# Designing a minibinder for natural cytotoxicity triggering receptor 3

This site on natural cytotoxicity triggering receptor 3 from Anura (frogs and toads) asks a binder to cover nonpolar surface while accommodating both kinds of charge. A tryptophan, an alanine and a glycine lie on strands near an arginine and several acidic residues, and a neighboring helix presents polar amides.

Target sequence: MRGLALLLLLGALRGCLLQNIRVSQIPAVSATEGSTVTLQCHYTLSSTEKGTAGWYRWYRHVLGGPEVSNDSGNFMGRVSRAFQNEFINNRSASIQLHRVQISDTGMFICEVTLEPNPQGHGNGTFLTVTADVTES

Starting binder, 87 residues: SPAEEAFSAILELLRRILRIPEGPEETEAFIRRHERLFREIAENPEKAEKALEYLEGVLRLAQKGKPTANEAKDAIVEMLSAIAAEN

Here is the predicted structure of the unmutated complex.
């Protein structure tokens, strides 16, 4: 009984969670003040199927923290996102942060949500922004 | 016709996806703004199938409260534009 129930449970988990997700971020990246930096994020699935709908979000500091958005907040007007077709077809959730500032230094976390499940997040990218060496 | 049926199905899904975060005026304005794109897709059965599959996925996520209205609109335009551009 327990062996059969375990096999049925594993089968149900495999059916419901066939698409396990791994979200990968570059651990660290550096940029000079005023430049554009790419925050790379890619995901992999246990299945090779495409066409899954979904969304991705980037958070400042910690998962679920302030959202990194072009539409509002401290990053308004400075964010370019991988397009939805790049996200779905090429599994890219990368963003570019434009006109980086010293205060942008810190942790950025990528979160991916797909339909049907799963959801996952990366381990974070620490961005270091340094001053332009040319001062006047 | 098959093209009109596909176009009507696309519009129905868009209305279901966007109905709650926005009023009917905003939803119809979005549809009108991108109508050429939706008709272009509807005229090609292969592209229409891909678009409908995608929109059904978006609807399921929207029913779970995952995207904002703007996130959904941006995603839809980006994906359907890519489908329309396929060779």
């Amino acid at each position: 009984m327990r062996g059969l129930a375990l096999l049925l449970l594993l089968g149900a988990l495999r059916g419901c969670l066939l698409q396990n997700i791994r979200v990968s971020q570059i651990p660290a990246v550096s940029a000079t003040e005023g430049s554009t930096v790419t925050l790379q994020c890619h995901y992999t699935l246990s299945s090779t199927e495409k066409g899954t709908a979904g969304w991705y979000r980037w958070y400042r500091h910690v998962l679920g923290g302030p959202e990194v958005s072009n539409d509002s907040g401290n990053f308004m007007g400075r964010v370019s996102r991988a397009f939805q077709n790049e996200f779905i077809n090429n599994r890219s959730a990368s963003i570019q942060l434009h006109r980086v500032q010293i205060s942008d230094t810190g942790m950025f976390i990528c979160e991916v949500t797909l339909e049907p499940n799963p959801q996952g997040h990366g381990n974070g990218t620490f961005l270091t922004v340094t001053a332009d060496v040319t001062e006047s | 016709s098959p093209a009109e049926e596909a176009f009507s199905a696309i519009l129905e899904l868009l209305r279901r996806i966007l109905r709650i975060p926005e009023g009917p005026e905003e939803t119809e304005a979005f549809i009108r703004r991108h109508e050429r794109l939706f008709r272009e897709i509807a005229e090609n059965p292969e592209k229409a199938e891909k678009a409908l599959e995608y929109l059904e996925g978006v609807l399921r996520l929207a029913q779970k409260g995952k995207p904002t209205a703007n996130e959904a609109k941006d995603a839809i335009v980006e994906m359907l534009s890519a489908i329309a551009a396929e060779n």

The binder meets the site with helix 3, helix 4 and the loop between them, and its starting sequence serves as the first lead. Target residues are always labelled as such, and all others belong to the binder. Every structure and binding effect here is computed, not measured.

1. A72G, in helix 4, is predicted to impair binding severely. Neither alanine nor glycine makes a lasting target contact here, although E78 loses its packing against target Q84. Glycine favors helices much less than alanine does, so a looser helix 4 is a plausible cause.

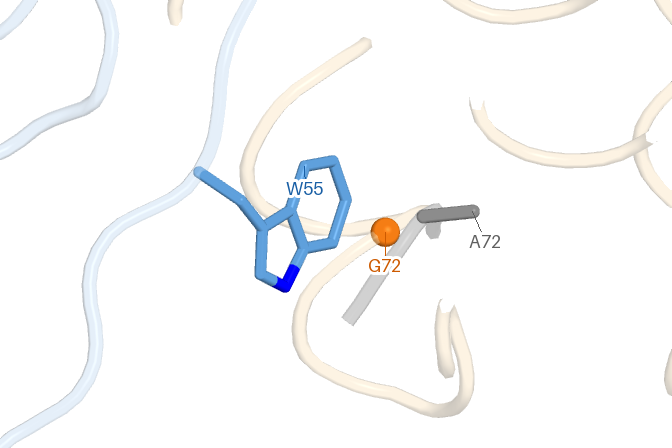
A72G near target W55, with the old side chain in gray, the new one in orange and the target in blue. Only one of the repeated predictions is pictured each time, with dashes for its possible hydrogen bonds; a bond that most other predictions lack is treated as absent in the text.

2. With Y54F, in helix 3, predicted affinity decreases sharply. Tyrosine rests against target A53 and Q84 and hydrogen-bonds to the latter, whereas the variant cannot be placed reliably on the target. Only the hydroxyl is removed, which suggests that its hydrogen bond helps to seat the helix.

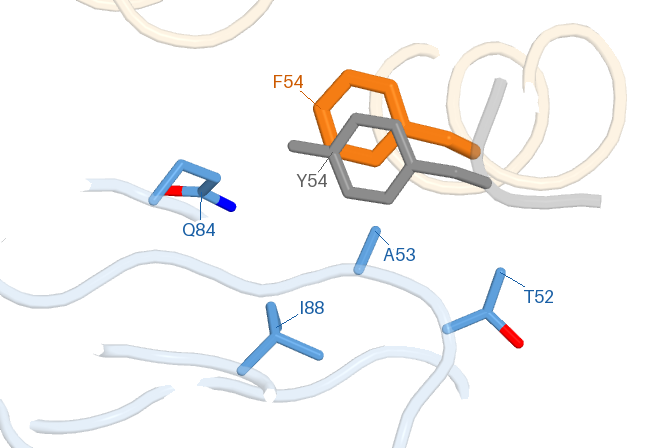
Y54F with target T52, A53, Q84 and I88.

3. P67F+E71D is expected to enhance affinity and becomes the current lead. In the loop, phenylalanine takes over proline's contact with target W55, offering a broader, aromatic surface. In helix 4, the shorter aspartate still touches target W55 but gives up the salt bridge to target R57, and now lies near the like charge of target D71 as well as target E67. Better loop packing may outweigh poorer electrostatics, but this variant alone cannot separate the mutations.

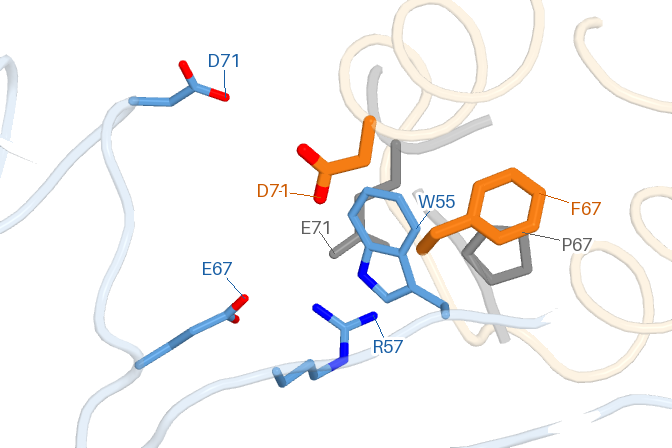
P67F+E71D with target W55, R57, E67 and D71.

4. L61E is expected to reduce affinity greatly. In the current lead, this helix 3 leucine covers target A53, G54 and E115, while the variant has no dependable binding mode. A carboxylate is probably ill suited both to the nonpolar patch and to the acid beside it.

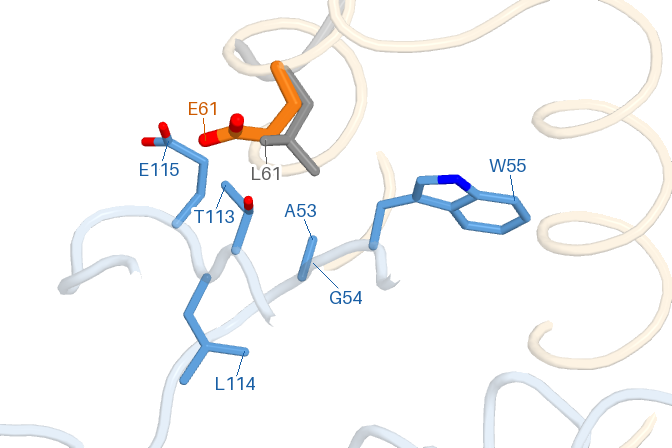
L61E superposed on the earlier design's pose, with target A53, G54, W55 and E115.

5. Predicted affinity falls steeply with E78M. The helix 4 glutamate lies against target F83 and Q84 and hydrogen-bonds to the backbone of the latter. Methionine leaves the binder's placement uncertain, perhaps because it offers similar reach without the oxygen atoms that accept that bond.

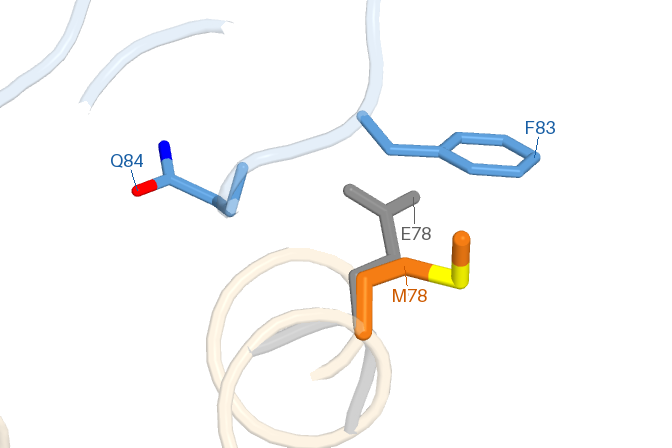
E78M overlaid on the earlier design's pose, beside target F83 and Q84.

6. N70K, in helix 4, is predicted to impair binding strongly. Asparagine only grazes target D71, while lysine forms a salt bridge with target E67 but also approaches the positive target R57. Elsewhere, L61 gains contact with target W55 and binder D71 is no longer close to target E67, but E53 leaves target T52 and the backbone hydrogen bond between K66 and target R57 is lost. The disturbance around the arginine may cost more than the new salt bridge returns.

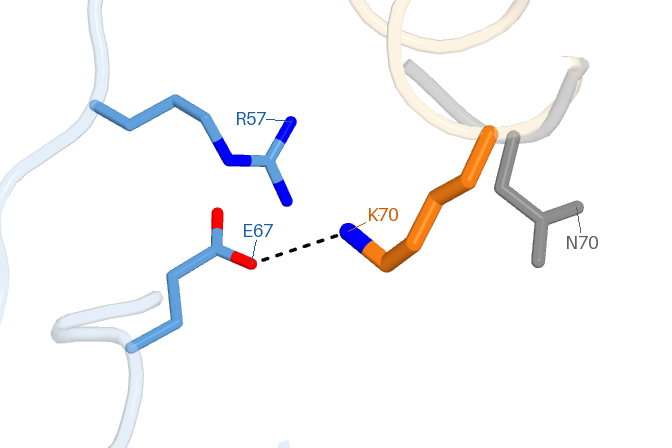
N70K with target R57 and E67, the old binder superposed on the new pose.

7. L61I+E78D brings a large decrease in predicted affinity. The original residues contact target A53, G54 and E115 from helix 3 and target F83 and Q84 from helix 4, and the variant yields no trustworthy complex. Both mutations preserve chemical class, so altered branching, shorter reach or both may be responsible.

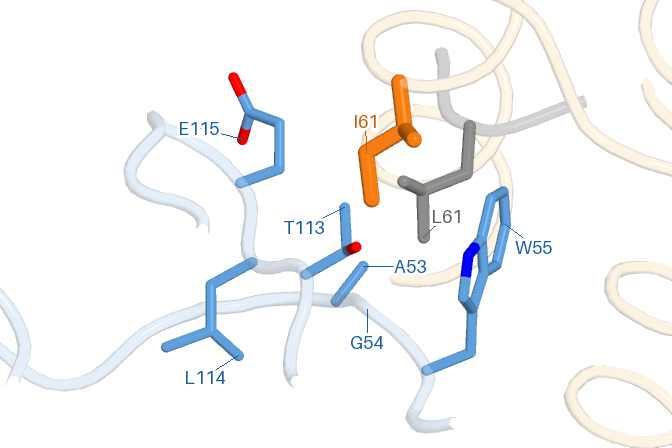
L61I with target A53, G54, W55 and E115.

8. E53Y+K66F is expected to reduce affinity substantially. In the current lead, E53 in helix 3 touches target T52, and K66 in the loop has a backbone hydrogen bond with target R57. The variant's position is unresolved. Either ring might crowd the interface, but the contacts do not identify a cause.

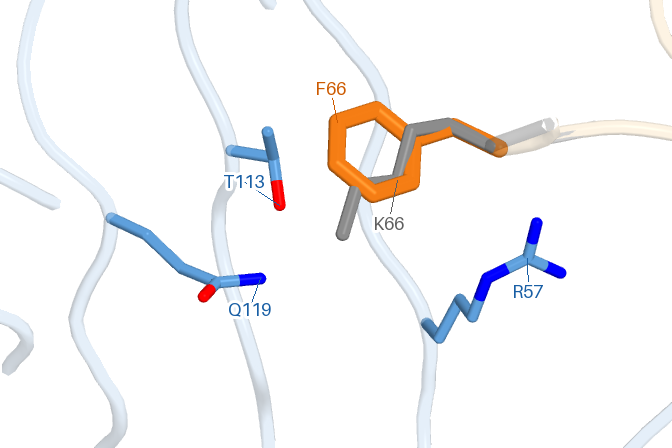
K66F laid over the earlier design's pose, with target R57, T113 and Q119.

9. For A82L, predicted affinity drops sharply. The helix 4 alanine sits against target N85, and no reliable arrangement emerges with leucine. There may be room for little more than a methyl group where these helices meet.

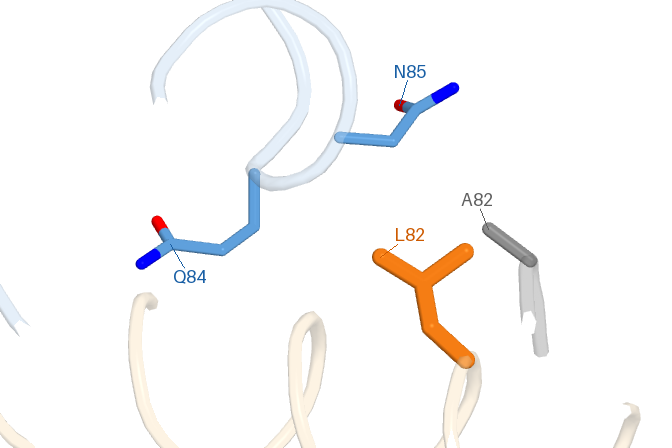
A82L beside target Q84 and N85.

10. E53Q+E78A is predicted to impair binding severely. It neutralizes the residue touching target T52 and removes the carboxylate at the backbone of target Q84, leaving the binding mode in doubt. Loss of that hydrogen bond would fit the E78M result, although a contribution from E53Q cannot be excluded.

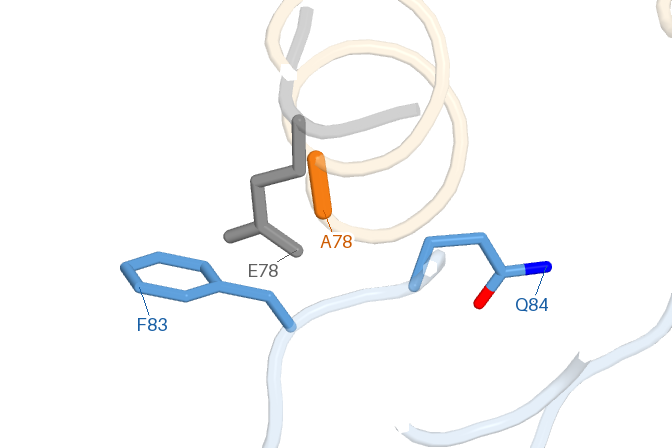
E78A with target F83 and Q84.

11. E53A leaves predicted affinity essentially unchanged and is not carried forward. Glutamate packs against target T52, whereas alanine merely brushes it. This contact and its charge therefore seem to contribute little.

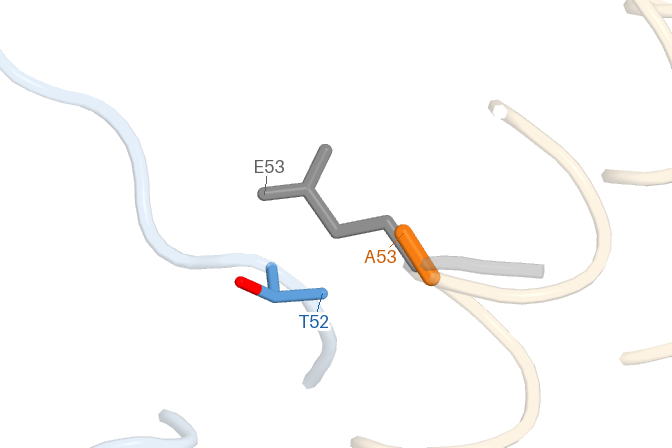
E53A next to target T52.

12. D71G is expected to reduce affinity greatly. The binder's aspartate touches target W55 while lying near two target acids, and the glycine variant cannot be positioned with confidence. Any relief from repulsion is apparently outweighed by lost packing, a more flexible helix 4 or both.

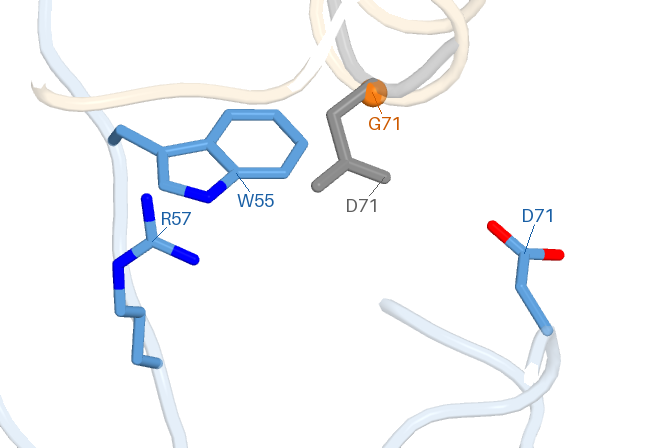
Binder mutation D71G overlaid on the earlier design's pose, with target W55, R57 and D71.

13. With E78S, predicted affinity decreases steeply. The glutamate's contacts with target F83 and Q84 give way to an uncertain complex. Serine can form hydrogen bonds, but is probably too short to reach the same backbone group or supply the same packing.

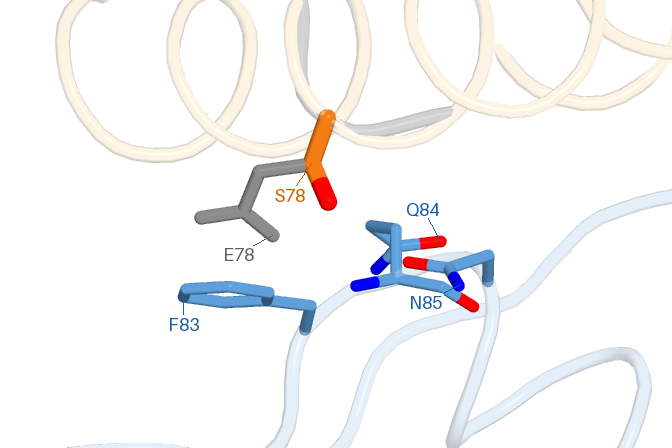
E78S superposed on the earlier design's pose, with target F83, Q84 and N85.

14. D71E is predicted to improve binding and gives the new current lead. The restored glutamate keeps contact with target W55, regains the salt bridge to target R57 and is clear of target D71, though still near target E67. E53 loses its contact with target T52. The extra methylene appears to place the charge better. This lead differs from the start only by P67F, so the gain in variant 3 can be assigned to the phenylalanine.

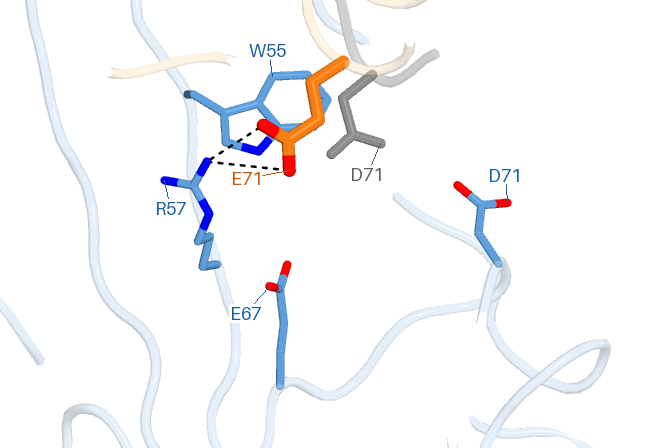
Binder mutation D71E with target W55, R57, E67 and D71.

15. Predicted affinity increases with P21L, which joins P67F in the current lead. This helix 1 position has no persistent target contact before or after, so the contacts do not explain the gain. An indirect effect on the fold is possible, since leucine generally suits helices better than proline.

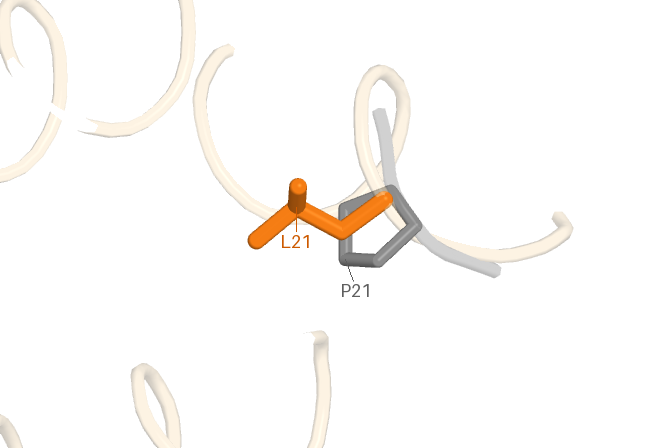
P21L, with no target residue close enough to be drawn.

16. Y54F, now made alongside P21L+P67F, is expected to reduce affinity and is set aside. The ring still lies against target A53 and Q84, but the hydrogen bond to target Q84 is gone, which points to the hydroxyl as the useful feature. The penalty is milder than in variant 2, perhaps because the rest of this binder holds its position better.

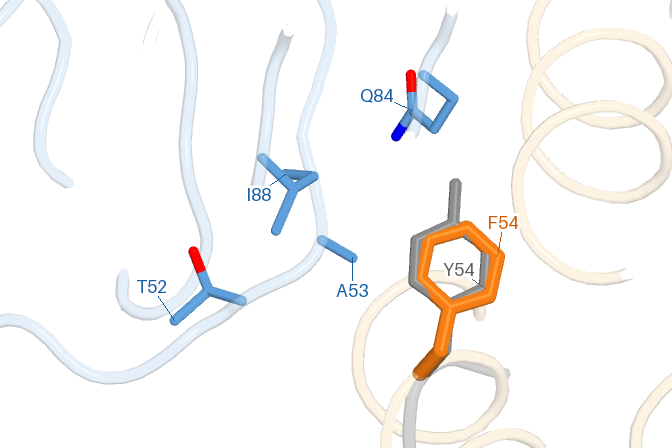
Y54F among target T52, A53, Q84 and I88.

17. E71Y+E78D is predicted to impair binding strongly. In the current lead, E71 packs against and hydrogen-bonds to target W55 and pairs with target R57, while E78 reaches the backbone of target Q84. The variant has no well-defined placement. Tyrosine cannot form the salt bridge and aspartate may fall short of the backbone, so either could contribute.

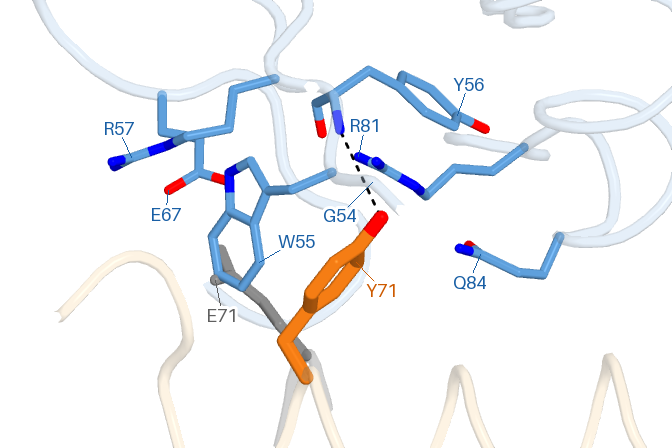
E71Y with target W55, R57, E67 and Q84.

The best design overall is variant 15, which carries P21L+P67F relative to the start. Its predicted affinity is far higher than that of the starting binder, and its interface is modelled with confidence.

Final sequence: SPAEEAFSAILELLRRILRILEGPEETEAFIRRHERLFREIAENPEKAEKALEYLEGVLRLAQKGKFTANEAKDAIVEMLSAIAAEN

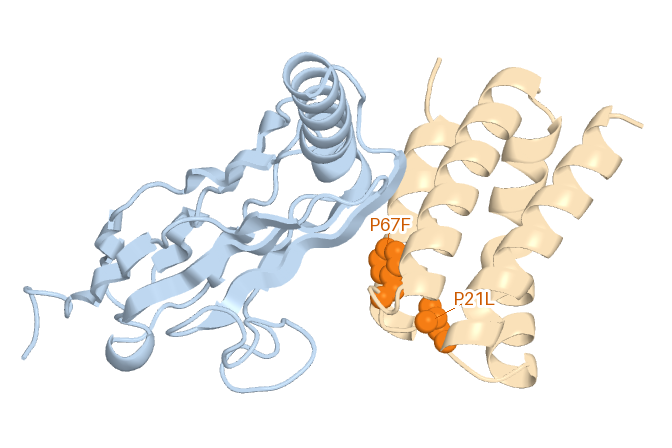
The final complex, with the target in pale blue, the binder in pale orange and the side chains changed by P21L+P67F as orange spheres.

Around target W55, the predictions favor an aromatic ring at loop position 67 and a glutamate at 71, long enough to pair with target R57. Around target Q84, they favor side chains that both pack and hydrogen-bond: tyrosine at 54 and glutamate at 78. Leucine at 61 suits the patch at target A53 and G54, and a small alanine at 82 suits the approach to target N85. K64 pairs with target E115, and R60, A75 and M79 add packing, but these positions are untested. Away from the contacts, leucine is preferred to proline at 21, while the peripheral position 53 tolerates alanine.

The predictions argue against glycine at 71 or 72, an acid at 61, leucine's bulk at 82, lysine at 70 beside target R57, and replacements that give up the hydrogen bonds at 54 or 78.